An arginine on the target, a MarR family DNA-binding transcriptional regulator from Paenibacillus, sits where acidic side chains from both helices of a 63-residue minibinder converge. Beside it lies a largely hydrophobic helical surface with a charged rim.

Target sequence: MESKEALEHFIMYLQTINRHLRSQMFDQQAASLTRVQWLLMRNLYRNGASTIGQLAEHLDVRSSTMSQMVDRLEKAGFAYRESSDPDARVRWVKLTEQGERVIRQTEALWAETLSEPFKQFSDAERQQLLEYMHRLSDALPSKRT

Starting binder: DDEDEDENERIKENLDFFIDFLIALGAALLKEAEDKDDEELREMADRVFDLAFKLEMILEEID

Folding the sequences together gives this model.
């Protein structure tokens, strides 16, 4: 009922859900990628080739930090940089075929874990949940600005 | 000393769980958006993934 008690219950329910998610997925992906690497690769997979500046602005990090993150993905064989014109001043970051396969497989696994339970909600209930998540996202402070 | 360490560890554990939940939620929303060809759901999924990324960066900075 009170706001602090409500937050504690929300976190308890998340922990229950998360134990289920981890029991389903831990054996298949836990050792090969960090979560931040997965999120960056997912962004590339869904948005396509991107410059370091585009990635940094979208994800609200410094360009130097993004360049280091991309360097790590390149070393791991998941991404590469490509020049798109003769001037070579614009370098696009792309996933390798291996990177795309990893994202496709893991995204499907994540989706599967919640798809069936999520179906119990009406469209109106889903909209309300997403509205709450949107408001939380908008309230977060930005470190770049 | 122990109070500060316990509170930070509690915050980190809760944030860690919330990030995993957001990733699963975003993936489920994206699958539904693709099945229904629903751009509004796709945009919501993208915002959920962006929130997960922001929280991951915050998690890395908690002492």
């Amino acid at each position: 009922m009170e706001s602090k008690e409500a937050l504690e219950h929300f976190i308890m329910y998340l922990q229950t859900i998360n134990r289920h998610l981890r029991s389903q997925m831990f054996d298949q992906q836990a050792a090969s990628l960090t979560r931040v690497q997965w999120l960056l690769m997912r962004n590339l997979y869904r948005n396509g080739a991107s410059t370091i500046g585009q990635l940094a602005e979208h994800l609200d990090v410094r360009s130097s930090t993004m360049s280091q993150m991309v360097d790590r993905l390149e070393k791991a064989g998941f991404a590469y940089r490509e020049s798109s014109d003769p001037d070579a001043r614009v370098r696009w970051v792309k996933l390798t075929e291996q990177g795309e396969r990893v994202i496709r497989q893991t995204e499907a696994l994540w989706a599967e874990t919640l798809s069936e339970p999520f179906k119990q909600f009406s469209d109106a209930e889903r909209q309300q949940l997403l509205e709450y998540m949107h408001r939380l996202s908008d309230a977060l402070p930005s470190k770049r600005t | 000393d122990d109070e500060d360490e316990d509170e930070n560890e509690r915050i980190k554990e809760n944030l860690d769980f919330f990030i995993d939940f957001l990733i699963a939620l975003g993936a489920a929303l994206l699958k539904e958006a693709e099945d229904k060809d629903d751009e509004e759901l796709r945009e919501m999924a993208d915002r959920v993934f962006d929130l997960a990324f922001k929280l991951e960066m915050i998690l890395e900075e908690i002492d």

Every structure here is computed, and every gain, loss or tie in binding is likewise an estimate rather than a measurement. Mutations are always in the binder, and each mutant is built on and compared with the baseline, the best design so far.

## Mutant 1: L25V+E56Y

Leu25, in binder helix 1, rests on target Phe118. Glu56, in helix 2, touches target Val36 and forms a salt bridge with that central arginine, Arg35. The L25V+E56Y mutant is expected to bind far more weakly than the baseline. Val25 only grazes the target, and Tyr56 keeps Val36 but loses Arg35. Poorer hydrophobic filling, the missing charge pair or both may be responsible.

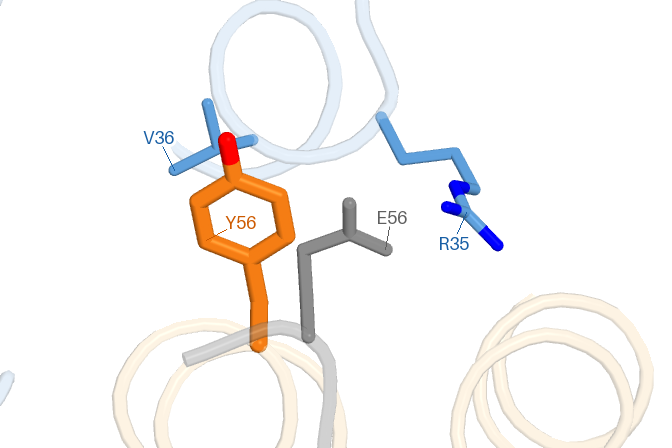
E56Y beside target Arg35 and Val36, with the old side chain gray, the new one orange and target residues blue. Each close-up shows one of several predicted models, with close polar atoms joined by dashes; the text counts only contacts that most of the models share.

## Mutant 2: F21L+R47D+F49L

Phe21 in helix 1 touches target Leu14 and Ile17. In helix 2, Arg47 has no steady partner, while Phe49 lies against target Trp38, Leu39 and Arg42. Swap in F21L+R47D+F49L and the design ends up a weaker predicted binder. Leu21 trades target Ile17 for Met133, Asp47 stays free, and Leu49 retains only Arg42. Leucine probably covers less of the surface than the rings it replaces.

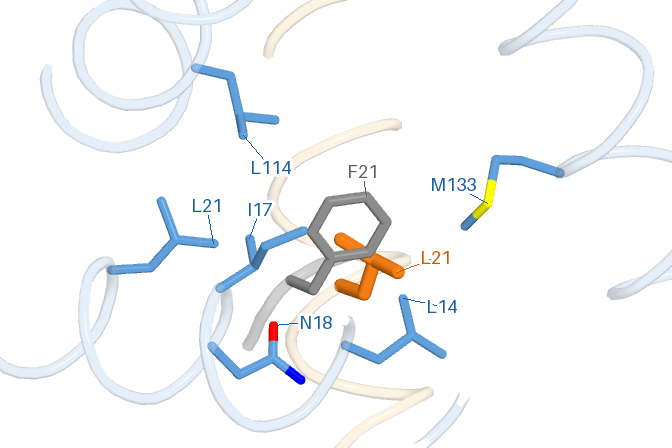
F21L among target Leu14, Ile17, Leu114 and Met133.

## Mutant 3: E34A+K36Y+F49I

In helix 1, Glu34 pairs with target Arg46 and Lys36 with target Asp123; Phe49 again starts against target Trp38, Leu39 and Arg42. For E34A+K36Y+F49I, the modelled interface binds worse. Both salt bridges vanish, and Ile49 reaches only Arg42. This again suggests that position 49 needs a ring, though the lost charges could also matter.

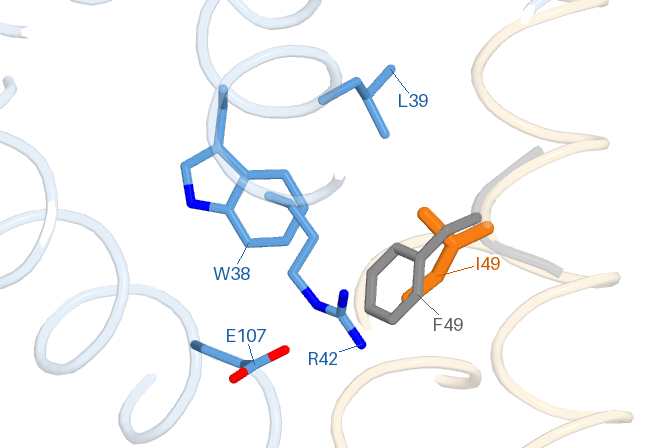
F49I beside target Trp38, Leu39 and Arg42.

## Mutant 4: L25F

Leu25, which touches target Phe118, changes alone. Predicted affinity after L25F improves, and this mutant becomes the baseline. Phe25 keeps Phe118 and extends to target Leu129 and Leu130. The larger ring appears to fill hydrophobic space that leucine leaves open, consistent with the poor reach of valine here.

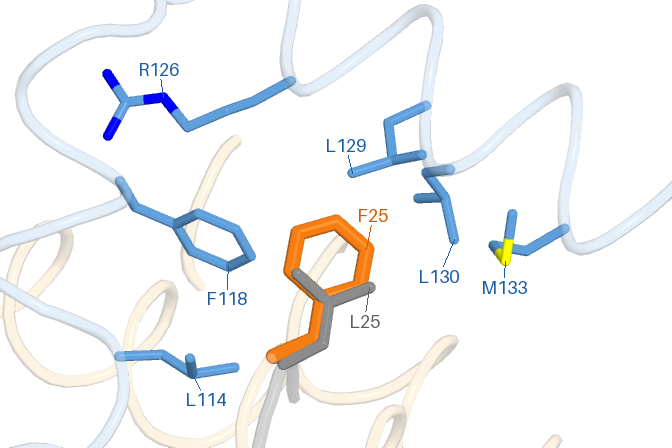
L25F among target Phe118, Leu129, Leu130 and Met133.

## Mutant 5: V48S

Val48 in helix 2 sits against target Leu130. The computed change in binding for V48S is a decrease. Ser48 hardly reaches Leu130, and a small polar side chain is probably a poor partner for that nonpolar surface.

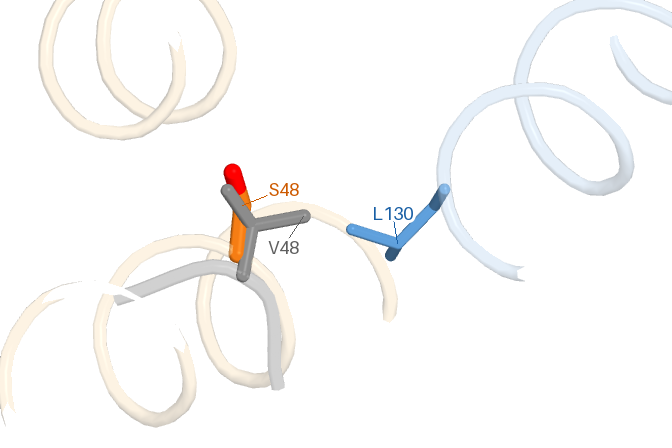
V48S next to target Leu130.

## Mutant 6: F18I+A28V+E61A

In helix 1, Phe18 touches target Leu14 and Met133, and Ala28 meets target Leu114 and Phe118. Glu61, late in helix 2, has no steady contact in this baseline. The F18I+A28V+E61A mutant is predicted to bind more weakly. Ile18 loses touch with the target, Val28 adds target Ala111, and Ala61 remains free. Binder Asp16 and Asp20 also lose their bridges to target Arg22. Removing the Phe18 ring is a plausible cause, but is not tested alone.

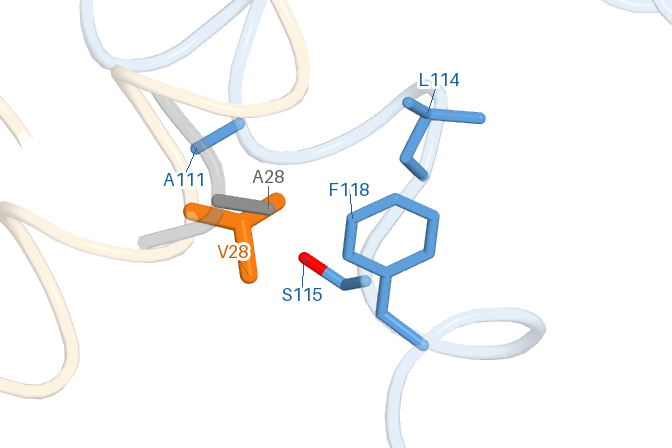
A28V beside target Ala111, Leu114 and Phe118.

## Mutant 7: F17M+E61D

Phe17 in helix 1 lies along target Leu14, Gln15 and Asn18, with a backbone hydrogen bond to the last; Glu61 is unengaged. With F17M+E61D swapped in, the design ends up a stronger predicted binder, and both mutations carry forward. Met17 keeps the same neighbors without the hydrogen bond, and Asp61 just brushes target Lys143. These contacts do not explain the gain.

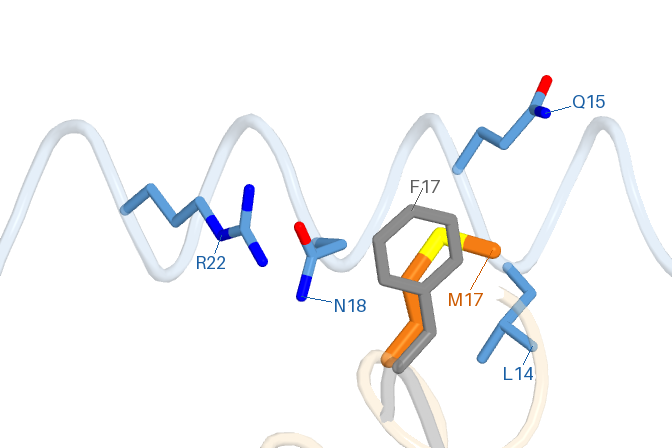
F17M alongside target Leu14, Gln15 and Asn18.

## Mutant 8: L51I

Leu51 in helix 2 contacts target Met133 and His134. For L51I, the modelled interface binds about as well, so the baseline stays. Ile51 keeps Met133 and exchanges His134 for target Ser137, suggesting that either aliphatic shape fits.

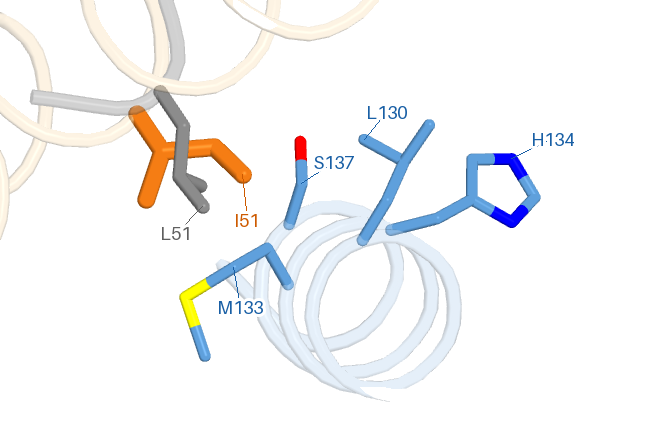
L51I near target Met133, His134 and Ser137.

## Mutant 9: D16E+A27Q+F53Y

In helix 1, Asp16 bridges to target Arg22 and Arg35, and Ala27 touches target Trp110 and Ala111. Phe53 in helix 2 nestles among target Val36, Leu39, Leu59, Val61 and Met69. Computed affinity after D16E+A27Q+F53Y is reduced. Glu16 loses both bridges, while Gln27 gains a hydrogen bond to target Glu107. Tyr53 hydrogen-bonds to target Arg42 and the Leu39 backbone but leaves Val36, Val61 and Met69. The new polar contacts apparently fail to repay the losses.

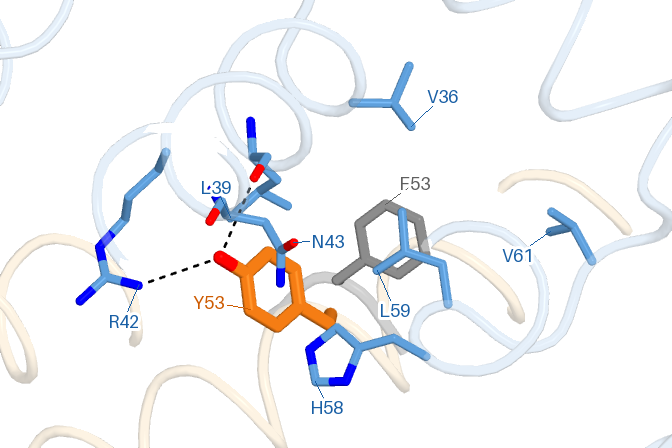
F53Y among target Val36, Leu39, Arg42, Leu59 and Val61.

## Mutant 10: R42K+E56N

The binder's own Arg42, in helix 2, skims target Arg46, while Glu56 pairs with target Arg35 and touches Val36. For R42K+E56N, the predicted change in binding is essentially none, and neither mutation is kept. Lys42 has no steady partner, and Asn56 hydrogen-bonds to Arg35. A neutral polar group seems able to stand in for this salt bridge.

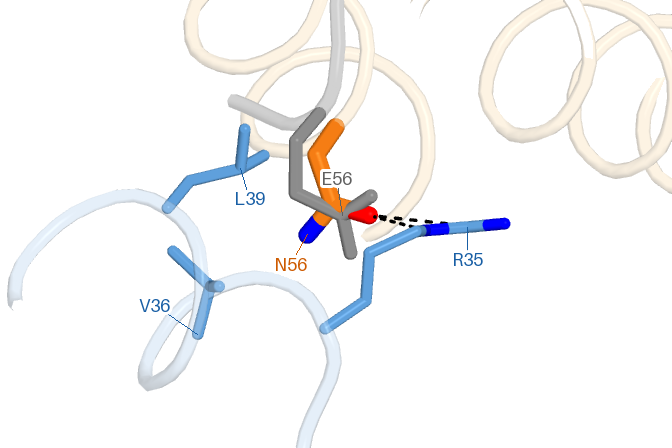
E56N beside target Arg35, Val36 and Leu39.

## Mutant 11: E60M

Glu60, near the end of helix 2, makes glancing contact with target Val36. The E60M mutant is expected to bind on par with the baseline, which stands. Met60 settles onto Val36, but binder Met57 loses target Met69, so the effects may cancel.

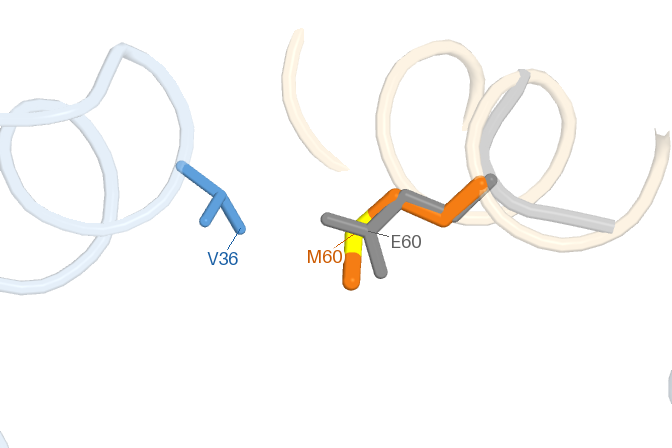
E60M next to target Val36.

## Mutant 12: L15S+D16S+E32Q

Along helix 1, Leu15 grazes target Leu140, Asp16 pairs with target Arg22 and Arg35, and Glu32 bridges to target Arg126 near the like-charged Asp123. Swap in L15S+D16S+E32Q and predicted binding ends up weaker. Ser15 has no steady contact, while Ser16 and Gln32 offer hydrogen bonds to Arg35 and Arg126 in place of salt bridges. Lost charge pairing may contribute, as may serine's low helix propensity.

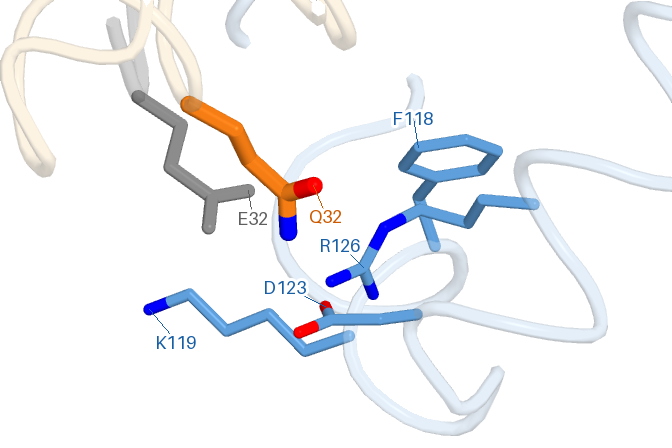
E32Q near target Asp123 and Arg126.

## Mutant 13: F21Y+E32Y+E60Q

Phe21 now rests on target Leu114 and Phe118, Glu32 pairs with target Arg126, and Glu60 skims target Val36. For F21Y+E32Y+E60Q, the modelled interface binds far worse. Tyr21 shifts to target Leu14 and Ile17, Tyr32 disengages, and Gln60 remains marginal. A hydroxyl in a hydrophobic pocket and the lost Arg126 bridge are both plausible costs.

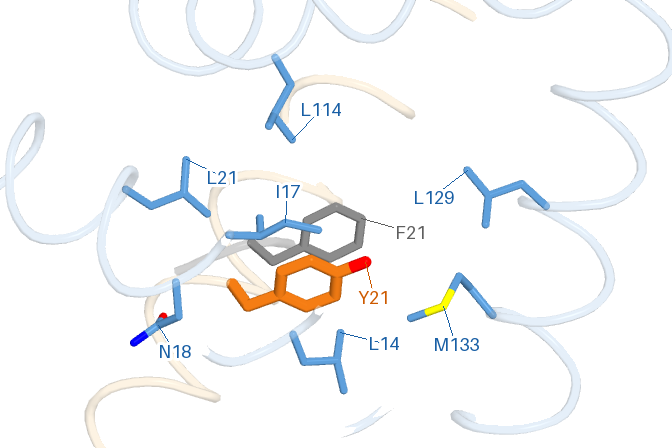
F21Y among target Leu14, Ile17, Leu114 and Met133.

## Mutant 14: L30A+R42M+F49Y

Leu30 in helix 1 lightly touches target Arg42 and Glu107. Binder Arg42 brushes target Arg46, and Phe49 lies on target Trp38 and Arg42. Predicted affinity after L30A+R42M+F49Y improves, and all three enter the baseline. Ala30 stays peripheral, and Met42 lies against Arg46. Tyr49 keeps the ring's contacts, adds target Leu39 and hydrogen-bonds to Glu107. That bond may help, as may removing a positive charge near Arg46, but their shares cannot be separated.

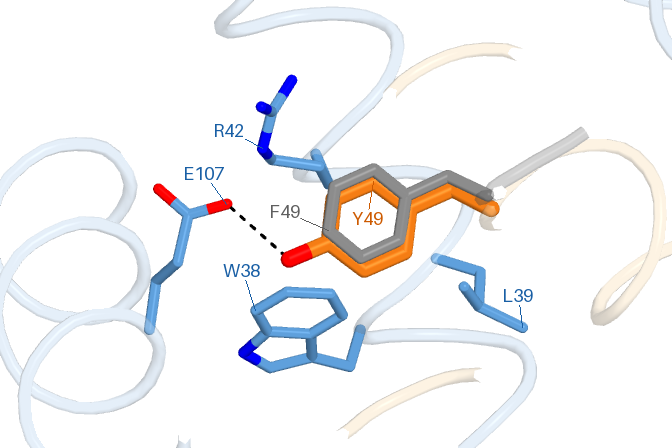
F49Y beside target Trp38, Leu39, Arg42 and Glu107.

## Mutant 15: D16S

Asp16 holds target Arg35 through a salt bridge and a backbone hydrogen bond. The computed change in binding for D16S is negligible, and Asp16 stays. Ser16 still hydrogen-bonds to Arg35, so the charge seems dispensable here. This hints that L15S or E32Q matters more in mutant 12, although that baseline differs.

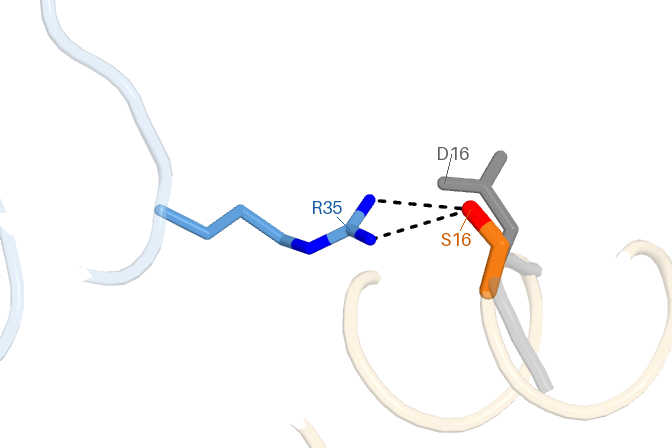
D16S next to target Arg35.

## Mutant 16: A27Y+D46E+F53Y

Ala27 sits against target Glu107, Trp110 and Ala111. In helix 2, Asp46 bridges to target Arg42 and Arg46, and Phe53 fills the pocket around target Leu59. The A27Y+D46E+F53Y mutant is predicted to bind far more weakly. Tyr27 adds a hydrogen bond to the Glu107 backbone, Glu46 loses Arg46, and Tyr53 loses target Val36. Binder Phe21 and Ala24 also leave target Leu114, and binder Phe18 leaves target Met133, suggesting that bulk at position 27 may displace helix 1.

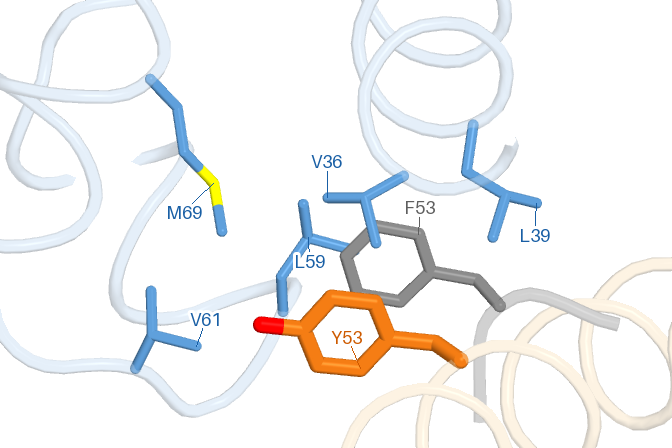
F53Y among target Val36, Leu39, Leu59, Val61 and Met69.

## The resulting design

The best design is mutant 14, which carries F17M+L25F+L30A+R42M+F49Y+E61D relative to the start. It is predicted to bind far better than the starting binder, with a confidently modelled interface.

Final binder: DDEDEDENERIKENLDMFIDFLIAFGAALAKEAEDKDDEELMEMADRVYDLAFKLEMILEDID

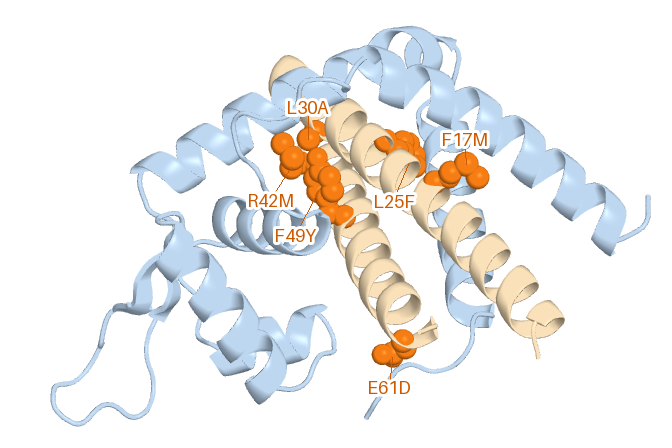
The final complex, with the target pale blue, the binder pale orange and side chains that differ from the start as orange spheres.

## What this target wants

The predictions favor a hydrophobic core rich in aromatic rings. The clearest evidence, from single mutations, supports binder Phe25 against target Phe118 and Leu129, and nonpolar Val48 against target Leu130. Combined mutants support phenylalanine at binder positions 18, 21 and 53, and a ring at 49, where tyrosine can reach target Glu107. Methionine fits at 17 and 42, and alanine at the close-fitting positions 27 and 28.

Around that core, the models favor polar partners for the target's arginines: binder Glu32 for Arg126, Asp46 for Arg42 and Arg46, and Asp16, Asp20 and Glu56 for Arg35. A neutral hydrogen-bonding side chain is tolerated at either 16 or 56, as are isoleucine at 51 and methionine at 60.

The predictions argue against serine at 48 and, less certainly because the mutations come in groups, against replacing the rings at 18, 21 or 49 with aliphatic side chains, adding hydroxyls at 21 or 53, enlarging position 27 or removing the acid at 32.